Engineer: What surface does the binder cover? The target is a GIY-YIG domain-containing protein from Spirosomataceae, and the binder is a 66-residue minibinder.

Target: MSMKHYVYILYSSSILKYYIGESAFPVERLIEHNEGRRQKAFTKQTSDWQTFLLIECDNRAKALKIEKKIKSMKSTKYIQNLKKYPEMVDKLQLL

Starting binder: QNVDFSNFTPEEERIYRLAARAGRRYLERRGISRPSSAEVRRAIELLARLLNISPEEVERLWRKGQ

Computed backbone of the complex, before any changes:
Amino acid sequence: MSMKHYVYILYSSSILKYYIGESAFPVERLIEHNEGRRQKAFTKQTSDWQTFLLIECDNRAKALKIEKKIKSMKSTKYIQNLKKYPEMVDKLQLL
Amino acid sequence: QNVDFSNFTPEEERIYRLAARAGRRYLERRGISRPSSAEVRRAIELLARLLNISPEEVERLWRKGQ
């Protein structure tokens, strides 16, 4: 059975920023972003990261493609639309 | 899993399946095969944060899938 991977988009209302990442272990990754042992400088700015959107992917290769696509758009409107229109996420799964 | 989804909306089923896989992955990475009540409660709280829903909703869906 292939291991599912996840693209996660986090939002912080204190700094009004989104963060996009990928992990096979999304629960622990969210903890790391908020509680800091392995946090990098960007997410260390705050501890109020909440999941904006979680995309389950069949494998790591798909998750990496989707993560790269979302980052390349450089658009908060695009990110907001991904949550509003599930068919846009379905389209990303076809990459 | 042998969950009967006939009483789930599509959104509830999607959330349940995500929670079950992510929760199992969390417990497995920690080596927990038979979680204590405290460990279950912690997992529910973390899953609620991951899925951005209330812990009560995670519990409701879990009970519904039993």
């Amino acid at each position: 059975m292939s291991m599912k991977h996840y693209v996660y988009i986090l939002y912080s209302s204190s700094i009004l920023k989104y963060y996009i990442g990928e992990s096979a272990f999304p629960v622990e990754r969210l903890i790391e972003h908020n509680e800091g042992r392995r946090q990098k400088a960007f997410t260390k700015q705050t501890s109020d990261w909440q999941t904006f959107l979680l995309i389950e992917c069949d494998n790591r290769a798909k998750a990496l493609k989707i993560e790269k696509k979302i980052k390349s758009m450089k658009s908060t409107k695009y990110i907001q639309n991904l949550k509003k229109y599930p068919e846009m996420v379905d389209k990303l799964q076809l990459l | 899993q042998n969950v009967d989804f006939s009483n789930f909306t599509p959104e509830e089923e999607r959330i349940y399946r995500l929670a079950a896989r992510a929760g199992r992955r969390y417990l497995e990475r920690r080596g927990i095969s038979r979680p204590s009540s405290a460990e279950v409660r912690r997992a529910i709280e973390l899953l609620a944060r991951l899925l951005n829903i209330s812990p009560e909703e995670v519990e409701r869906l879990w009970r519904k899938g039993q």

Analyst: Two binder helices lie across a target helix and the neighboring strands and loops. That surface mixes nonpolar residues, including target F25, P26, V27, I31 and L54, with the acidic E28 and E56. Every structure and outcome here is a computed prediction, with nothing measured in a lab. Each round mutates the incumbent, the best design so far. Residues belong to the binder unless marked as the target's.

Engineer: Where does R49→Y + L50→F land relative to the starting design?

Analyst: Below it, as predicted. L50 rests against target P26, V27, L30 and L54, while R49 only grazes the surface. The variant has no reliable pose. Crowding by the larger F50 is plausible, but the mutations can't be separated.

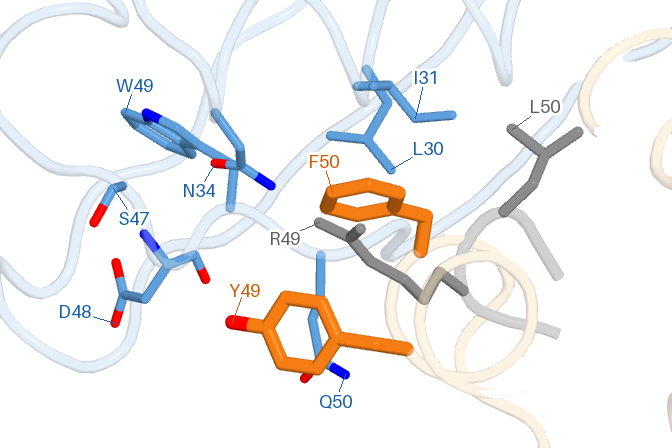
R49→Y + L50→F near target L30, I31 and N34, with old side chains gray, new ones orange and target residues blue. In every panel, a dashed line is a polar contact in that particular model; the discussion ignores those that don't recur across predictions.

Engineer: Is R29→I + R49→I worth pursuing for binding?

Analyst: No, it is predicted to bind worse. R29 lies against target F25 and forms a salt bridge with target E28. Isoleucine cannot pair charges, which may matter, but R49 changes too, and the variant's placement is uncertain.

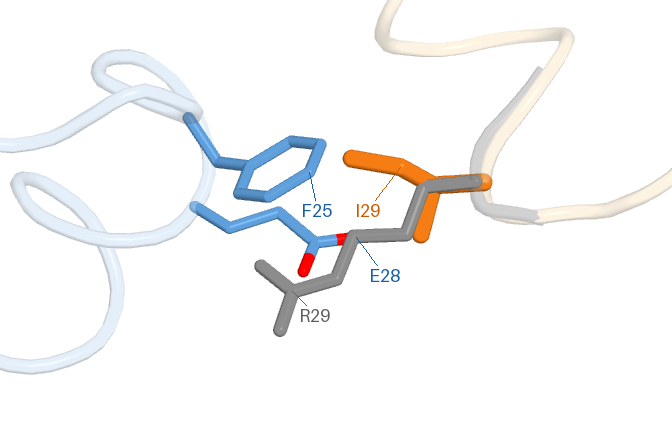
R29→I beside target F25 and E28, overlaid on the earlier pose.

Engineer: Does A22→N bring about stronger binding?

Analyst: Yes, far stronger in the prediction. Alanine hardly reaches target Y6, P26 and V27. Asparagine fits against target Y6 and P26 and hydrogen-bonds to that tyrosine, so it probably fills spare room with a suitably sized polar group. Some packing by R21, Y26 and L50 is lost, yet this becomes the incumbent.

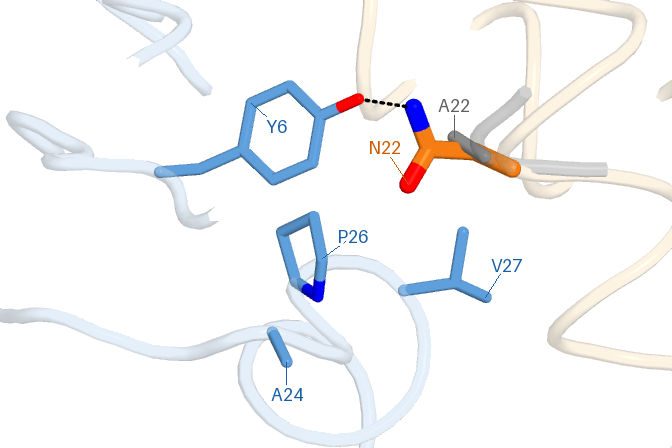
A22→N among target Y6, A24, P26 and V27.

Engineer: Does Y26→L leave binding unchanged?

Analyst: Yes, predicted binding is about the same. Leucine keeps tyrosine's contact with target V27 and adds one with target E28, suggesting that nonpolar bulk serves here without a ring. The incumbent keeps Y26.

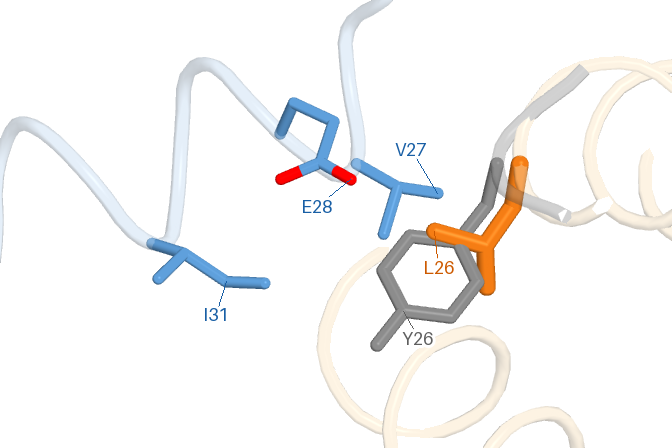
Y26→L beside target V27, E28 and I31.

Engineer: Where does R25→M + L51→H land relative to the incumbent?

Analyst: Far below it in the prediction. R25 contacts target M3, K4 and F25 and hydrogen-bonds to the target backbone at K4 and A24. Methionine retains only the contact with target F25, while position 51 skims target L54 either way. N22 also loses its hydrogen bond, and L18 and R29 lose some packing. That wider disturbance may explain the drop, though neither mutation can be singled out.

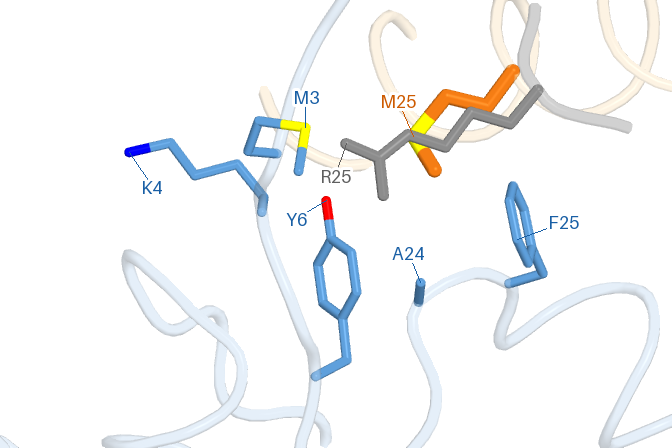
R25→M near target M3, K4, A24 and F25.

Engineer: Is L18→F worth pursuing?

Analyst: No, modelled binding is worse. Leucine sits against target Y6 and E56, whereas phenylalanine meets target Y6 and L54. Despite new contacts by R21, R49 and L50, the ring seems to suit these strands less well than a compact aliphatic group.

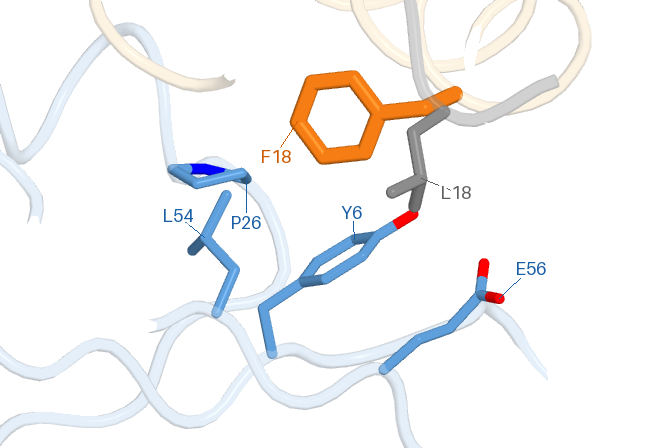
L18→F beside target Y6, L54 and E56.

Engineer: Does N22→A + N52→P strengthen binding?

Analyst: No, predicted binding weakens greatly, and no dependable pose emerges. Alanine removes the amide that bonds to target Y6. In the binder's loop, N52 hydrogen-bonds to the backbone of target T51, and proline has no hydrogen to donate and restricts the chain. Either could contribute.

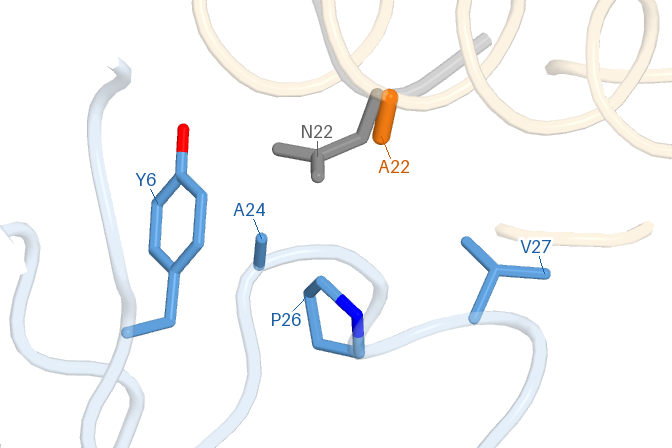
N22→A near target Y6 and P26, overlaid on the earlier pose.

Engineer: Does R21→A + N22→H leave binding unchanged?

Analyst: No, computed binding falls sharply. Alanine cannot keep R21's salt bridge to target E56, and histidine puts a larger group where N22 meets target Y6 and P26. Without a trustworthy pose, both explanations are tentative.

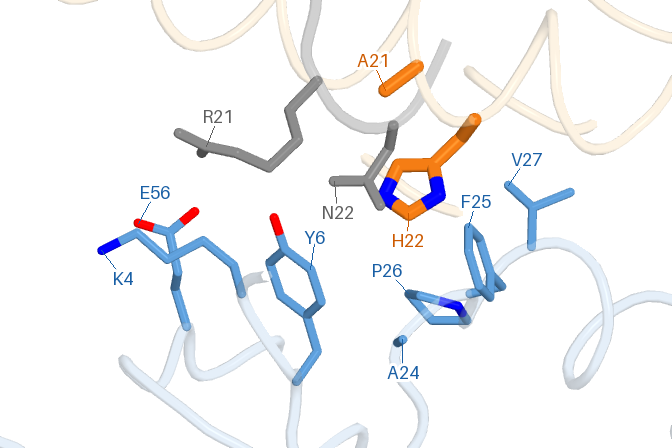
R21→A + N22→H near target K4, Y6, P26 and E56.

Engineer: Where does L18→Q + R21→S land?

Analyst: Below the incumbent, by prediction. Glutamine only brushes target Y6 and E56, where leucine sits snugly. Serine gives up arginine's contact with target K4 and its bridge to target E56. Together they appear to loosen the first helix's hold on the strands.

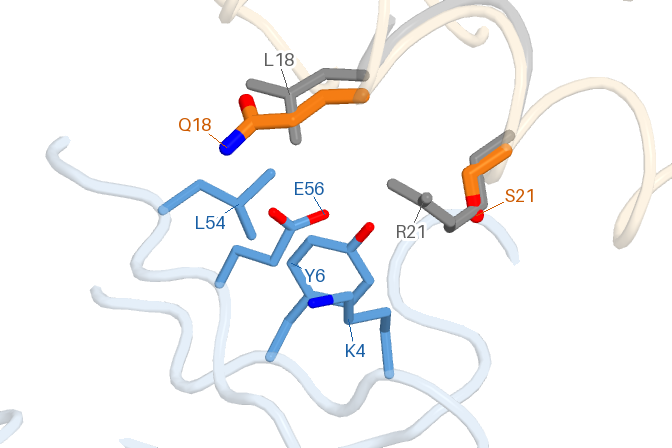
L18→Q + R21→S near target K4, Y6, L54 and E56.

Engineer: Is L46→W worth pursuing for binding?

Analyst: No, it is expected to bind far worse. L46, on the second helix, nestles against target V27 and I31. Tryptophan is probably too bulky for that nonpolar patch, although the variant can't be placed well enough to show it.

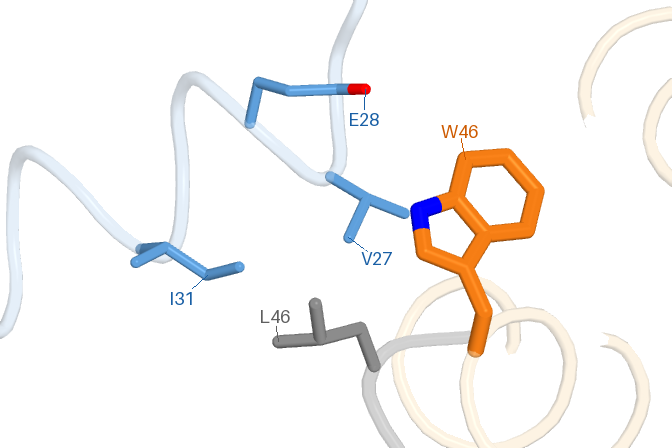
L46→W beside target V27, E28 and I31.

Engineer: Does L18→N + Y26→S bring about stronger binding?

Analyst: No, modelled binding is much weaker. L18 covers target Y6 and E56, and Y26 covers target V27. Small polar replacements would bury less nonpolar surface at both spots. That is an inference about the pair, since their new contacts are uncertain.

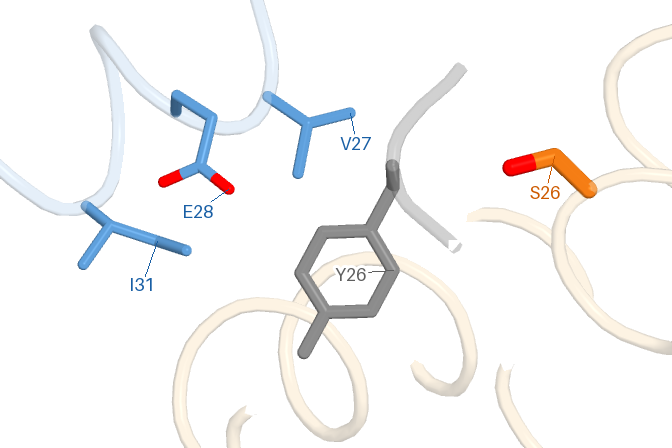
Y26→S near target V27, E28 and I31, overlaid on the earlier pose.

Engineer: Does R30→E leave binding unchanged?

Analyst: No, predicted binding goes down. R30 forms a salt bridge with target E28, while glutamate finds no stable partner and presumably is repelled. The binder shifts: N22 loses its hydrogen bond, L18 and R21 leave target E56, and R21 instead engages target F25 and the nearby backbone.

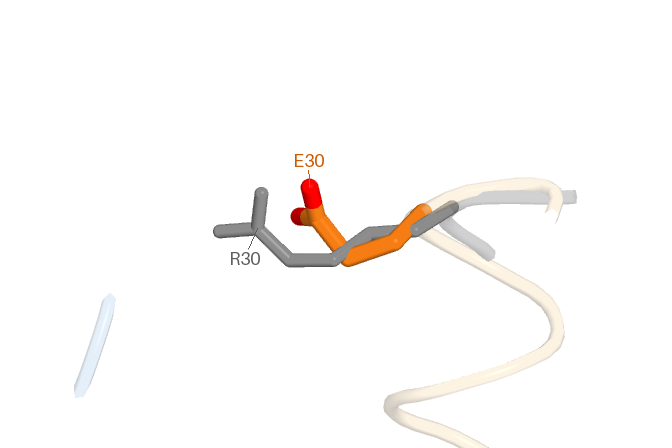
R30→E, with the old binder overlaid on the new pose and no target residue near enough to draw.

Engineer: Where does L47→I land in this round?

Analyst: About on par in the prediction. Either side chain on the second helix only just reaches target V27, so the interface has little to gain or lose. L47 stays.

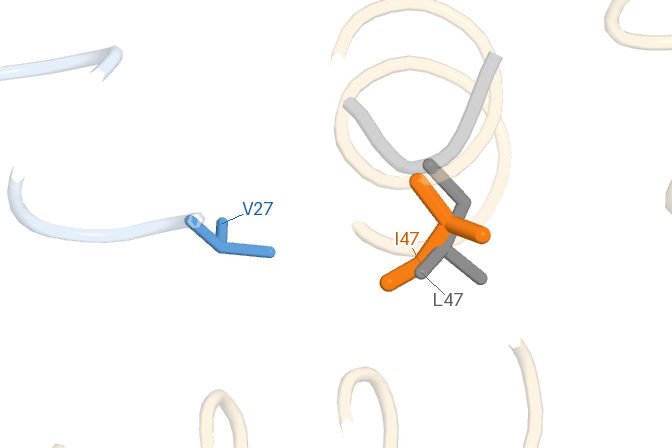
L47→I near target V27.

Engineer: Is L18→I worth pursuing?

Analyst: Yes, it is predicted to bind better. Isoleucine lies against target Y6 and E56, as leucine does. The gains appear elsewhere: R14 hydrogen-bonds to the backbone of target L54, and R49 pairs with target E35. Branching closer to the backbone may seat the helix a little differently, though the local contacts don't explain the gain. I18 joins N22 in the incumbent.

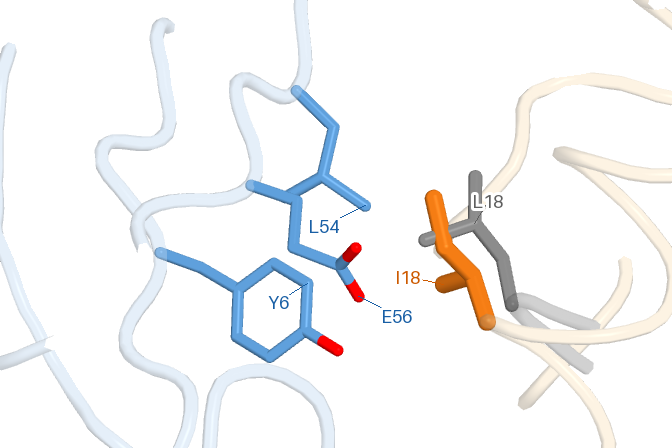
L18→I beside target Y6, L54 and E56.

Engineer: Does I18→F + R21→I give stronger binding than that?

Analyst: No, computed binding is far weaker. Phenylalanine again trades target E56 for target L54, and I21 loses the salt bridge, making only glancing contacts. The new R14 and R49 interactions disappear too. Phenylalanine is unfavorable alone in the earlier round, so the lost charge can't take all the blame.

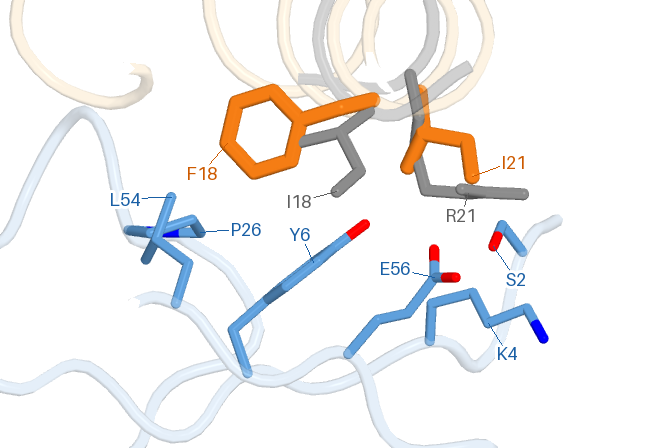
I18→F + R21→I near target K4, Y6, L54 and E56.

Engineer: Does N22→A + R29→K leave binding unchanged?

Analyst: No, predicted binding drops steeply. Alanine gives up the hydrogen bond to target Y6 and the close fit against target P26. Lysine still touches target F25 and E28 but makes no salt bridge, despite its positive charge. R49's bridge and L50's contact with target V27 also go. The earlier A22→N result implicates position 22, while lysine's share is unknown.

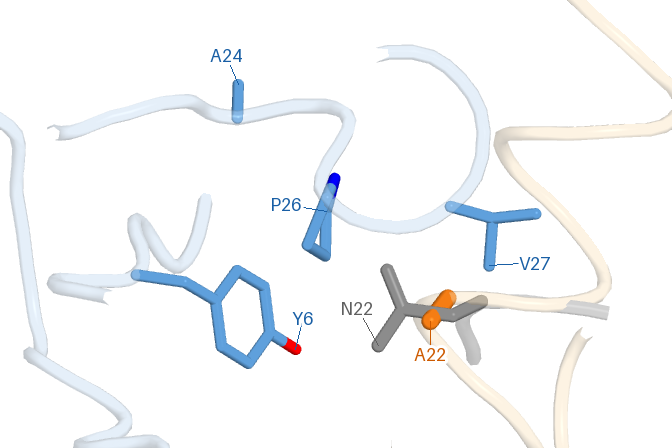
N22→A among target Y6, A24, P26 and V27.

Engineer: Where does R25→N + R49→Q land?

Analyst: Above the incumbent in the prediction, so both carry forward. N25 still touches target F25 but loses arginine's contact with target M3 and its hydrogen bonds to the target backbone. Q49 keeps a hydrogen bond from its own backbone to target T51 but drops the bridge to target E35. These losses don't explain an improvement, and neither mutation earns separate credit. They do suggest that both arginines are dispensable.

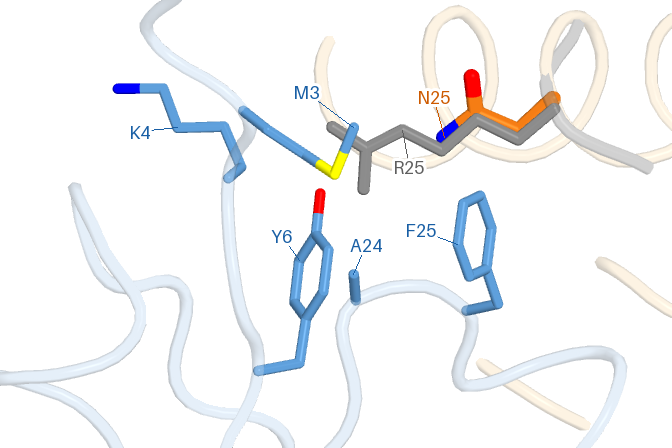
R25→N near target M3, K4, A24 and F25.

Engineer: Is I15→A + N22→H worth pursuing for binding?

Analyst: No, it is modelled to bind worse. Position 15 has no lasting target contact in either form, and histidine preserves both the hydrogen bond to target Y6 and the packing against target Y6 and P26. Meanwhile Y26 gains target I31 and R29 leaves target F25. Histidine's bulk might alter the fit, or alanine might weaken the binder's own packing. The contacts don't settle it.

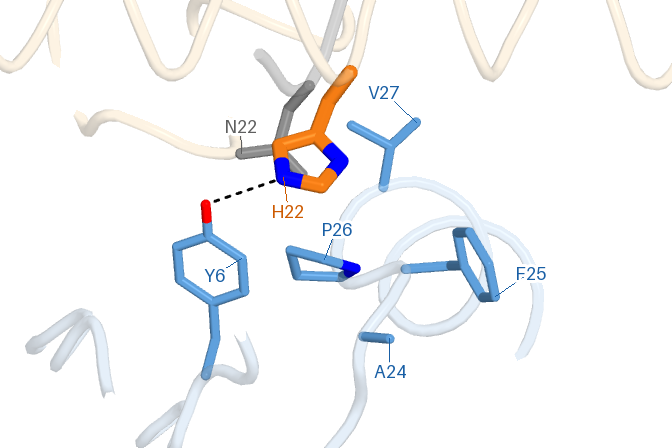
N22→H near target Y6, F25 and P26.

Engineer: Which design is best overall?

Analyst: The one carrying L18→I + A22→N + R25→N + R49→Q. It is predicted to bind far better than the start, with a confidently modelled interface.

Final binder: QNVDFSNFTPEEERIYRIAARNGRNYLERRGISRPSSAEVRRAIELLAQLLNISPEEVERLWRKGQ

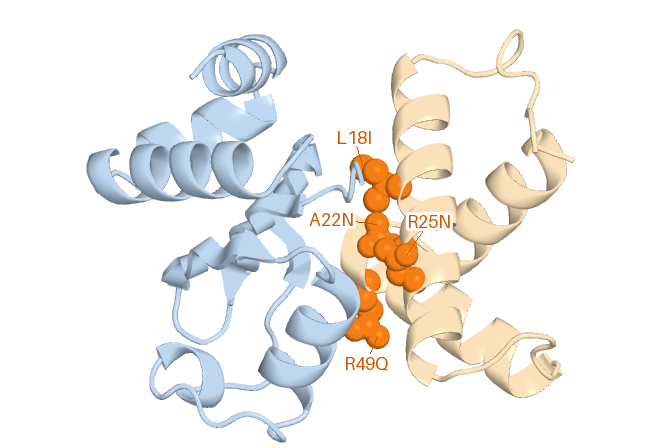
The final complex, with the target pale blue, the binder pale orange and side chains that differ from the start as orange spheres.

Engineer: What does this target want from a binder?

Analyst: The predictions favor closely fitted side chains around target Y6. The clearest case is asparagine at 22, which hydrogen-bonds to that tyrosine and rests against target P26. At 18, isoleucine does better than leucine, and leucine better than phenylalanine.

They also favor nonpolar cover for target V27, I31 and L54, supplied by leucines at 46 and 50 and by tyrosine or leucine at 26. Around that patch, arginines meet the acids: R21 pairs with target E56, R29 and R30 with target E28, and R42, which no round mutates, with target E35. R14 and N52 add hydrogen bonds to the backbone of the target's strand. Positive charge isn't needed everywhere, since neutral amides at 25 and 49 are favored as a pair.

The predictions argue against large rings at 18 or 46, an acid at 30 and alanine at 22. With less certainty, because the mutations come in pairs, they also disfavor histidine at 22, phenylalanine at 50, small polar residues at 18 and 26, and removing the arginine at 21 or 29.